# Editing an antibody Fv against a multi-ubiquitin domain-containing protein

The target is a multi-ubiquitin domain-containing protein from Bacillota: MNDHVKETRYYVNGEPYDAMRHKLTVREILEIAGLTPVEDYRLIRENGNKEFTDYNEEVPISKNESFMALYKGVTPTSWR

Starting Fv: VH: QVQLQQSDAELVKPGASVKISCKASGYTFTNSFMHWAKQKPEQGLEWIGYIIPSSGSTKYNEKFKGKATLTADKSSSTAYMQLNSLTSEDSAVYFCKRVFYRHWGQGTTLTVSS VL: DIQMTQSPASLSVSVGETVTITCRASENVGLALAWYQQKQGKSPQLLVYAIQLAADGVPSRFSGSGSGTQYSLKINSLQSEDFGSYYCQHGGNGPLTFGGGTRLEIK

Co-folded model of the target and the binder:
């Protein structure tokens, strides 16, 4: 018998991950996906297009939840 | 399913240039960084640099500045690495790799032989 | 820049033994640490990500752990198919930083 049970599959940019807890912080979601430094990314729950702006916020993980991590870095575009 | 399909092995003479391709499929090419790494026979992995396909922005390991040039073609979902002024020290397998852990190209063997 | 120091560089061991490979980071890397297995002539294959999470299809004899700046890959009851090279990796939008590798050979 397996000593642990994977509870909830979720996705970041289409890539599958398994959550062992009902909630993960925004920071954890990004770090688990290897998207560091986490401050370079915006995290969006695709269902409802909710953006999470607080990296310490606890995010409920629903079965097959899909997230989009968007790189915040901008190509230099002069307004000048 | 994600695939990174690299161009075929190359045998070239010293002083030449080569351009290695990495065609991406199974995901949106512009949603993640593409990295390149070098591995000499029976040696470790050495990071060359990355390209951000959406903007074309690059970052290089200092060791490879002037040696490697990274580009991307969004219309063909293909990343490229050009290696210039080849010497025997450039003989290696070269990998493209998505920022996400699972996805490596199959590798392109470059042999520089006089 | 983060430095990854992997040890040992090589091991000669028998089938059935337990092996531990370590990586030390020059600073805390959070959860962004992975382990790869590489067979001769192949690309690296993901074993463990986020320090301790097994990739799909990876046998339970492989386990990762880490505390502070020290990370380990453990292989319990080594099998003949486990011989090859192993690498730790840290990176994302910055330089991919690889440990120097561990070559695991049959004794």
């Amino acid at each position: 018998m397996n000593d642990h049970v994977k509870e909830t599959r979720y996705y970041v940019n289409g890539e599958p991950y398994d959550a062992m807890r009902h909630k993960l912080t925004v920071r954890e979601i990004l770090e688990i996906a290897g998207l560091t430094p986490v401050e370079d990314y915006r995290l969006i729950r695709e269902n409802g297009n909710k953006e999470f702006t607080d990296y310490n916020e606890e995010v409920p993980i629903s079965k097959n939840e899909s997230f989009m991590a968007l790189y915040k870095g901008v190509t230099p575009t002069s307004w000048r | 399913q994600v695939q990174l399909q690299q161009s075929d092995a190359e045998l070239v003479k010293p002083g030449a240039s080569v351009k290695i391709s990495c065609k991406a499929s199974g995901y949106t090419f512009t949603n993640s960084f593409m990295h390149w790494a070098k591995q000499k026979p029976e040696q470790g992995l050495e990071w060359i640099g990355y390209i951000i396909p959406s903007s074309g922005s690059t970052k290089y390991n200092e060791k490879f500045k002037g040696k490697a040039t990274l580009t991307a073609d969004k219309s063909s979902s293909t990343a490229y690495m050009q290696l210039n002024s080849l010497t025997s020290e450039d003989s290696a397998v070269y990998f493209c790799k998505r920022v996400f852990y699972r996805h490596w190209g199959q590798g392109t063997t470059l042999t520089v032989s006089s | 820049d983060i430095q990854m120091t992997q040890s040992p560089a090589s091991l000669s061991v028998s089938v059935g033994e337990t092996v531990t490979i370590t990586c030390r980071a020059s600073e805390n890397v959070g959860l962004a640490l992975a382990w790869y297995q590489q067979k001769q002539g192949k690309s690296p294959q993901l074993l463990v990500y986020a320090i301790q999470l097994a990739a799909d299809g990876v046998p339970s004899r492989f386990s990762g752990s880490g505390s502070g700046t020290q990370y380990s890959l453990k292989i319990n009851s080594l099998q003949s198919e486990d011989f090859g090279s192993y690498y730790c990796q840290h990176g994302g939008n910055g330089p991919l930083t690889f440990g120097g590798g561990t070559r695991l050979e049959i004794k």

All structures and binding outcomes here are computed, and none has been measured. Numbering is sequential along each chain; HC and LC mark the binder's heavy and light chains, and unmarked residues are the target's.

## 1. LC Asn93Gln

Problem: In CDR-L3, LC Asn93 hydrogen-bonds to Asp40 and Tyr41, touches Tyr41 and Tyr71, and pairs backbones with Thr36. What does the longer glutamine do?

Solution: The edit is computed to be unfavorable. Glutamine finds no stable contact, the binder shifts, and HC Phe100 leaves Asn13, Glu15 and Leu35. The amide's reach probably matters.

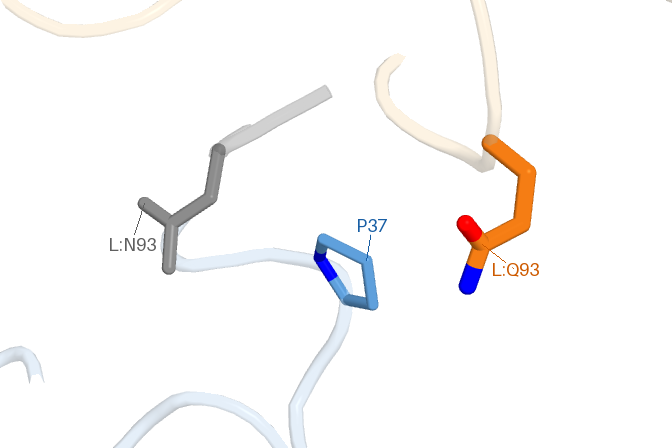
LC Asn93Gln near Pro37, overlaid on the new pose, with the old side chain gray, the new orange and the target blue. The close-ups each come from a single predicted structure, whose polar contacts are dashed; the text goes by what most predictions agree on, which may be fewer bonds.

## 2. LC Asn93Pro

Problem: How does proline fare in place of LC Asn93 and its bonds to Thr36, Asp40 and Tyr41?

Solution: The modelled interface deteriorates. Proline has no lasting partner, and as the binder moves, HC Val99 loses Leu35. Asparagine's hydrogen bonds seem to help set the pose.

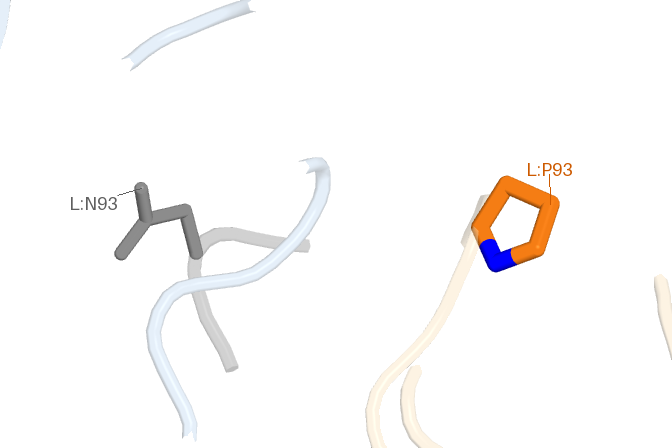
LC Asn93Pro overlaid on the new pose, with no target residue near enough to draw.

## 3. HC Asn31Ser + HC Tyr101Ile + LC Asn93Pro

Problem: HC Asn31 (CDR-H1) bonds through its backbone to Asn13, while HC Tyr101 (CDR-H3) covers Ala33 and Gly34. What if they become serine and isoleucine, with proline again replacing LC Asn93 beside Tyr41?

Solution: A much weaker binder is expected, and no reliable placement emerges. The proline was already unfavorable alone, and losing tyrosine's bond to the Gly34 backbone may compound that.

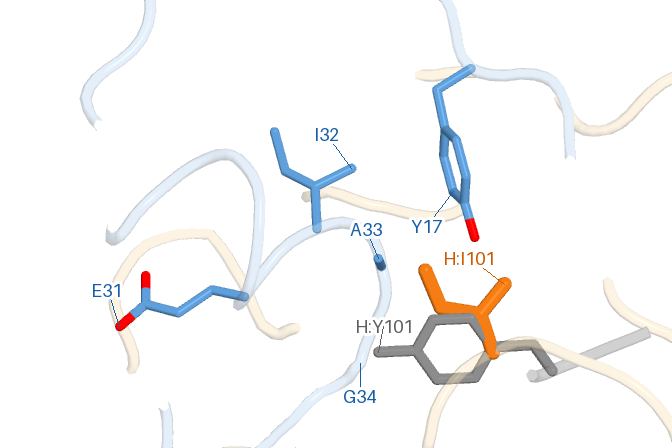
HC Tyr101Ile with Tyr17, Ile32, Ala33 and Gly34.

## 4. HC Ile52Met + HC Arg98Asn + HC Arg102Asp

Problem: HC Ile52 (CDR-H2) rests on Tyr71; in CDR-H3, HC Arg98 forms a salt bridge with Glu15 and HC Arg102 grazes Pro16. What follows from methionine, asparagine and aspartate here?

Solution: The variant is computed to be strongly unfavorable, with an uncertain pose. Removing two positive charges and adding a negative one near Glu15 is a plausible cause, though no edit is isolated.

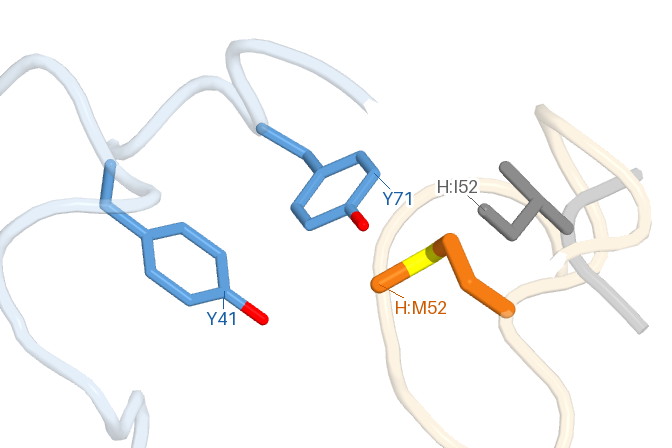
HC Ile52Met with Tyr41 and Tyr71.

## 5. LC Ala50Ser

Problem: LC Ala50 in CDR-L2 sits against Ile32. What does adding a hydroxyl do?

Solution: The modelled interface deteriorates sharply, and the binder cannot be placed with confidence. A polar group may be costly to bury against this hydrophobic side chain.

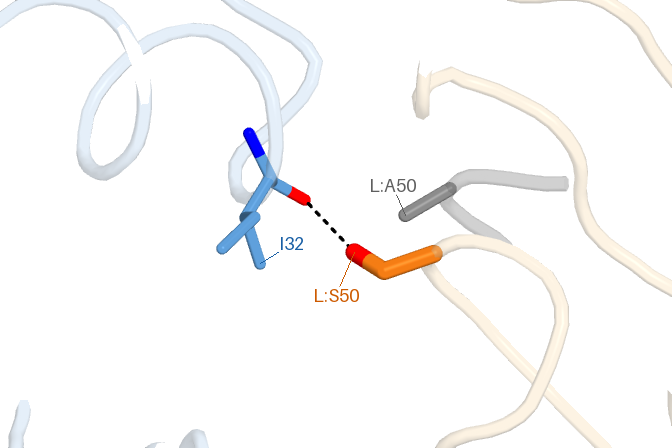
LC Ala50Ser with Ile32.

## 6. HC Asn31Thr + LC Leu31Asn + LC Ala50Phe

Problem: HC Asn31 bonds to Asn13, LC Leu31 (CDR-L1) lies along Glu28 and Glu31, and LC Ala50 meets Ile32. How do threonine, asparagine and phenylalanine compare?

Solution: This variant is expected to bind far more weakly, and its position is unresolved. Phenylalanine may crowd the target's helix, while asparagine offers less nonpolar surface than leucine.

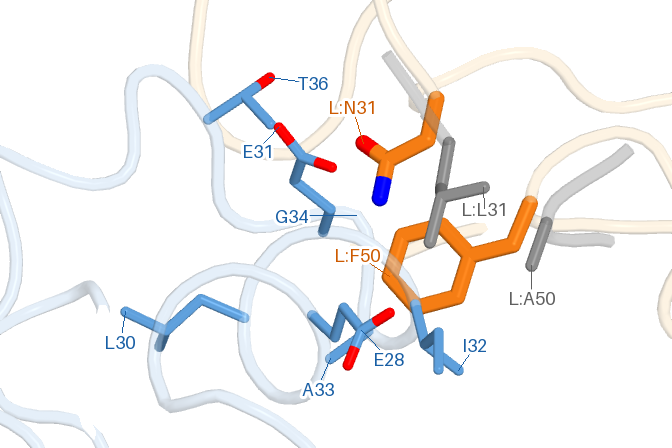
LC Leu31Asn + LC Ala50Phe overlaid on the earlier pose, near Glu28, Glu31 and Ile32.

## 7. HC Arg98Asn + HC His103Trp + LC Ala50Phe

Problem: HC Arg98 and HC His103 engage Glu15 from CDR-H3, and LC Ala50 touches Ile32. What happens with asparagine, tryptophan and phenylalanine?

Solution: The combination is computed to be highly unfavorable and gives no dependable pose. The missing charge, either bulky ring, or all three could be responsible.

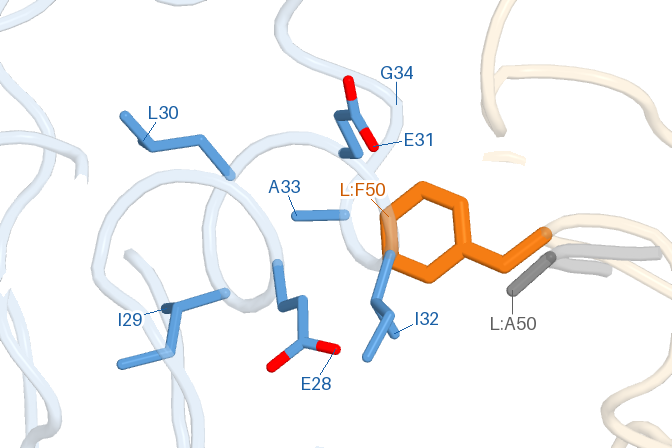
LC Ala50Phe overlaid on the earlier pose, beside Glu28 through Gly34.

## 8. LC Gly94Thr

Problem: LC Gly94 in CDR-L3 only brushes Thr36. What does a branched side chain bring?

Solution: A far weaker binder is expected, with no trustworthy pose. So faint a contact does not explain this; perhaps the loop needs glycine's backbone freedom.

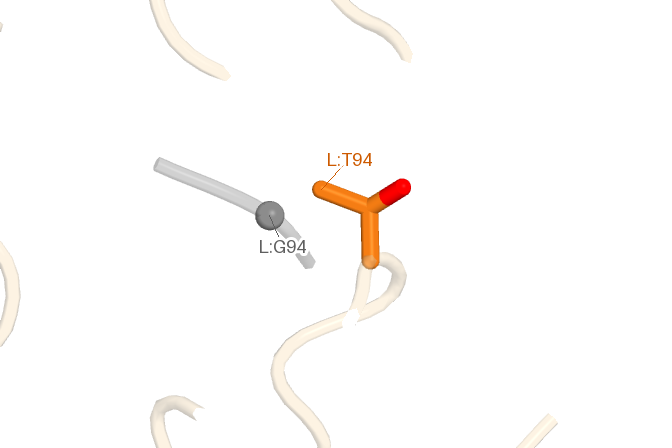
LC Gly94Thr overlaid on the earlier pose, with no target residue near enough to draw.

## 9. LC Leu53Met

Problem: LC Leu53 in CDR-L2 scarcely reaches Ile32. How does unbranched methionine fare?

Solution: The modelled interface improves, and this variant replaces the start as the working design. Methionine lies against Asp18 and Met20, probably thanks to its length and flexibility. HC Tyr101 gains contact with Tyr17 and a hydrogen bond to the Ile32 backbone, while framework LC Tyr49 bonds to the Asp18 backbone.

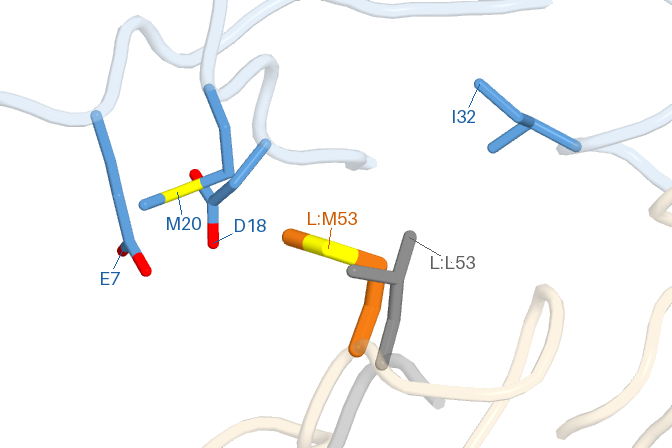
LC Leu53Met with Glu7, Asp18, Met20 and Ile32.

## 10. HC Val99Asp + HC Phe100Gly + HC Tyr101Leu

Problem: In CDR-H3, HC Val99 meets Leu35, HC Phe100 spans Asn13, Glu15 and Leu35, and HC Tyr101 covers Tyr17, Ala33 and Gly34. What do aspartate, glycine and leucine change?

Solution: The edits are computed to be unfavorable. Aspartate hydrogen-bonds to Tyr41, but glycine makes only faint contacts and leucine keeps just Ala33. One new bond apparently cannot repay the lost aromatic packing and tyrosine's bonds to the target backbone.

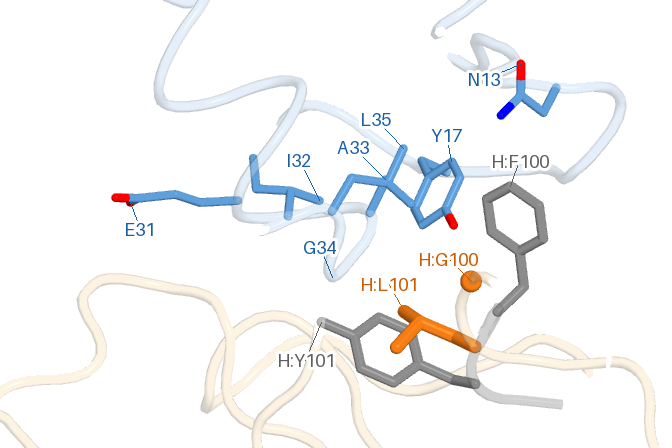
HC Phe100Gly + HC Tyr101Leu with Asn13, Tyr17, Ala33 and Leu35.

## 11. HC Phe100Thr + HC Tyr101Gln + LC Asn93Asp

Problem: HC Phe100 and HC Tyr101 cover Ala33 through Leu35, and LC Asn93 bonds to Thr36 and Tyr41. What if the rings give way to polar side chains and the amide to an acid?

Solution: The modelled interface deteriorates greatly. In a shifted pose, threonine keeps only Leu35, glutamine only Gly34, and aspartate skims Pro37. LC Leu31 also loses its backbone bond to Glu31. Smaller polar residues probably cover this patch poorly, though the LC edit may contribute too.

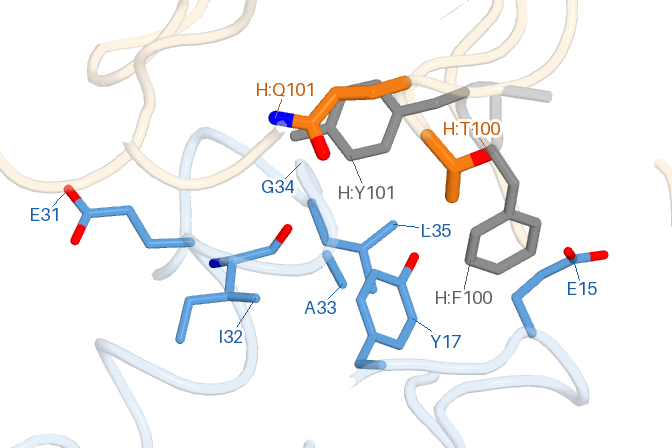
HC Phe100Thr + HC Tyr101Gln with Glu15, Tyr17, Gly34 and Leu35.

## 12. LC Met53Tyr

Problem: LC Met53 rests on Asp18 and Met20. How does an aromatic ring compare?

Solution: A much weaker binder is expected. Tyrosine contacts Ile32 instead, and LC Leu31 loses Glu28, Ile32 and its bond to Glu31. The rigid ring seems unable to follow methionine's path and may disturb the neighboring loop.

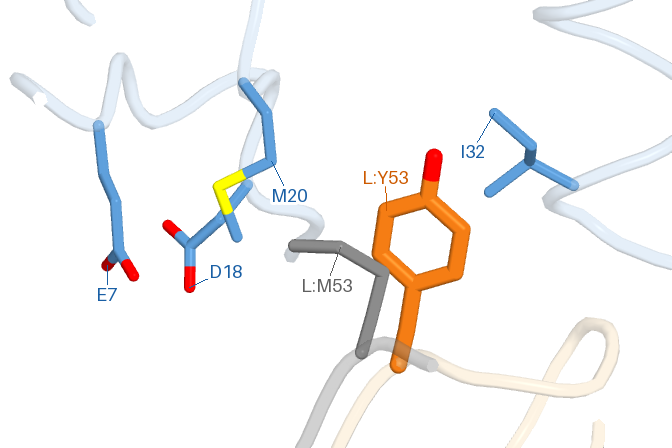
LC Met53Tyr with Glu7, Asp18, Met20 and Ile32.

## 13. LC Ala32Thr + LC Gly91Ser + LC Gly92Phe

Problem: LC Ala32 (CDR-L1), LC Gly91 and LC Gly92 (CDR-L3) all graze Gly34 and Thr36, and the alanine also brushes Glu31. What comes of enlarging all three?

Solution: The variant is computed to be favorable and becomes the working design, retaining LC Met53. Threonine rests on Glu31 and serine's backbone bonds to Thr36, while phenylalanine makes only light contact. HC Tyr101 trades its hold on Gly34 for packing against Ile32. A closer fit probably helps, but no single edit can be credited.

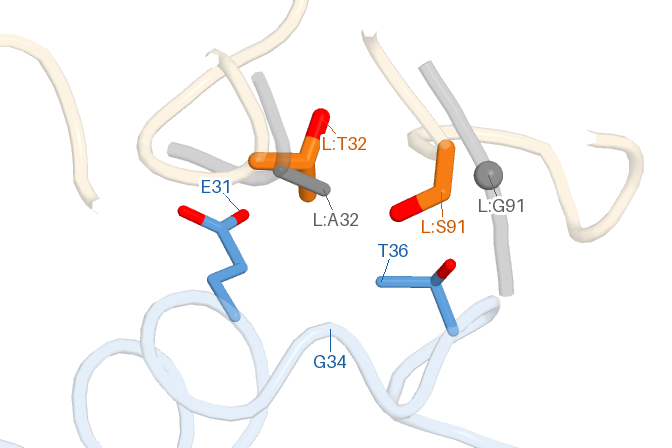
LC Ala32Thr + LC Gly91Ser with Glu31, Gly34 and Thr36.

## 14. LC Phe92Tyr

Problem: LC Phe92 skims Glu31, Thr36 and Pro37. What does a ring hydroxyl change?

Solution: Predicted binding is essentially unchanged, and the working design keeps phenylalanine. Tyrosine makes the same faint contacts, suggesting its hydroxyl finds no partner.

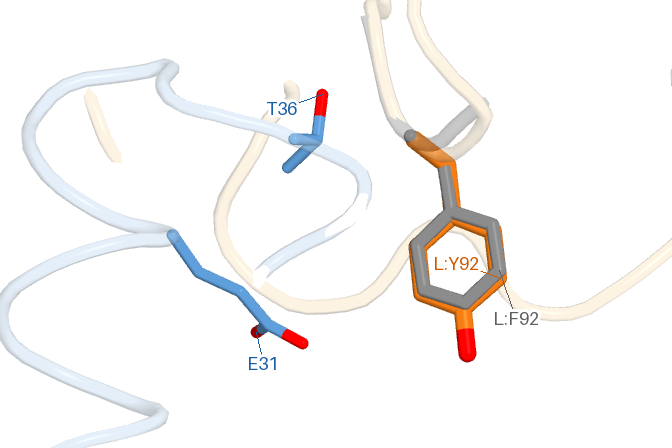
LC Phe92Tyr with Glu31 and Thr36.

## 15. LC Ala50Lys

Problem: LC Ala50 still meets Ile32, on a helix bearing Glu28 and Glu31. How does lysine fare?

Solution: The edit is computed to be strongly unfavorable, leaving the pose undetermined. Together with serine and the phenylalanine variants, this suggests a tight, nonpolar site.

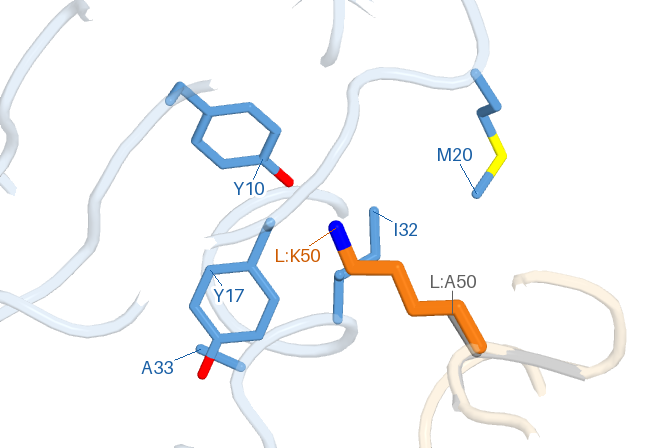
LC Ala50Lys overlaid on the earlier pose, near Tyr17, Met20 and Ile32.

## 16. HC His103Lys

Problem: HC His103 lies against Glu15. What happens with a flexible, positive side chain?

Solution: The modelled interface deteriorates severely. Lysine makes no lasting contact and the binder shifts: HC Phe100 loses Glu15, and HC Tyr101 loses Tyr17 and its bond to Ile32. Histidine's shape probably matters more than added charge.

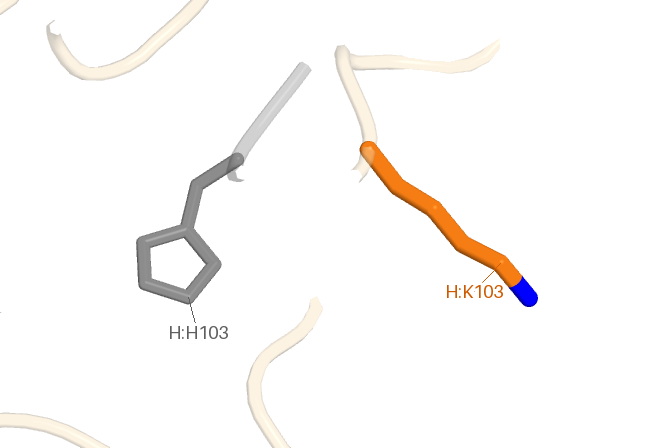
HC His103Lys overlaid on the new pose, with no target residue near enough to draw.

## The resulting design

Variant 13 is best overall, carrying LC Ala32Thr + LC Leu53Met + LC Gly91Ser + LC Gly92Phe. Its interface is confidently modelled, and it is expected to be a much stronger binder than the start.

Final sequence: VH: QVQLQQSDAELVKPGASVKISCKASGYTFTNSFMHWAKQKPEQGLEWIGYIIPSSGSTKYNEKFKGKATLTADKSSSTAYMQLNSLTSEDSAVYFCKRVFYRHWGQGTTLTVSS VL: DIQMTQSPASLSVSVGETVTITCRASENVGLTLAWYQQKQGKSPQLLVYAIQMAADGVPSRFSGSGSGTQYSLKINSLQSEDFGSYYCQHSFNGPLTFGGGTRLEIK

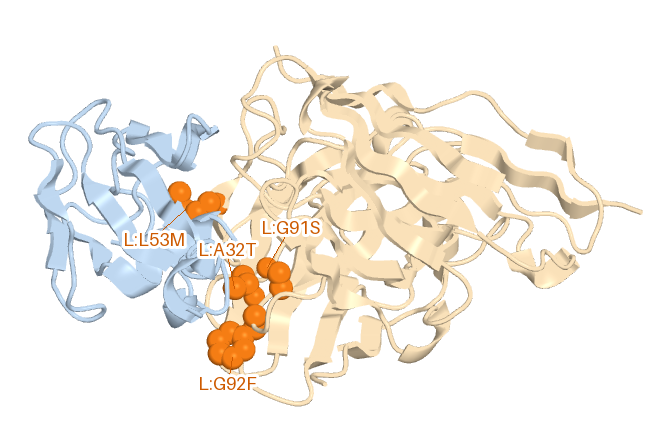
The final complex, with the target pale blue, the binder pale orange and changed side chains as orange spheres.

## What this target wants

The predictions favor a CDR-H3 with HC Arg98 and HC His103 at Glu15, followed along the target surface by nonpolar or aromatic HC Val99, HC Phe100 and HC Tyr101 over Tyr17 and Ile32 through Leu35. Of these, only the histidine was edited alone. HC Phe33 and HC Ile52 add packing on Tyr71.

On the light chain, they favor small, nonpolar LC Ala50 against Ile32, flexible LC Met53 reaching Asp18 and Met20, and LC Leu31 along the helix. LC Thr32, LC Ser91 and LC Phe92 are favored as a group. LC Asn93 and LC Gly94 appear worth keeping, although neither is a main contact in the final model.

The predictions disfavor bulk or polarity at LC position 50, tyrosine at LC position 53, and stripping CDR-H3 of its rings or arginines. Neither lysine placed near an acidic target residue is computed to help, suggesting that fit comes before charge.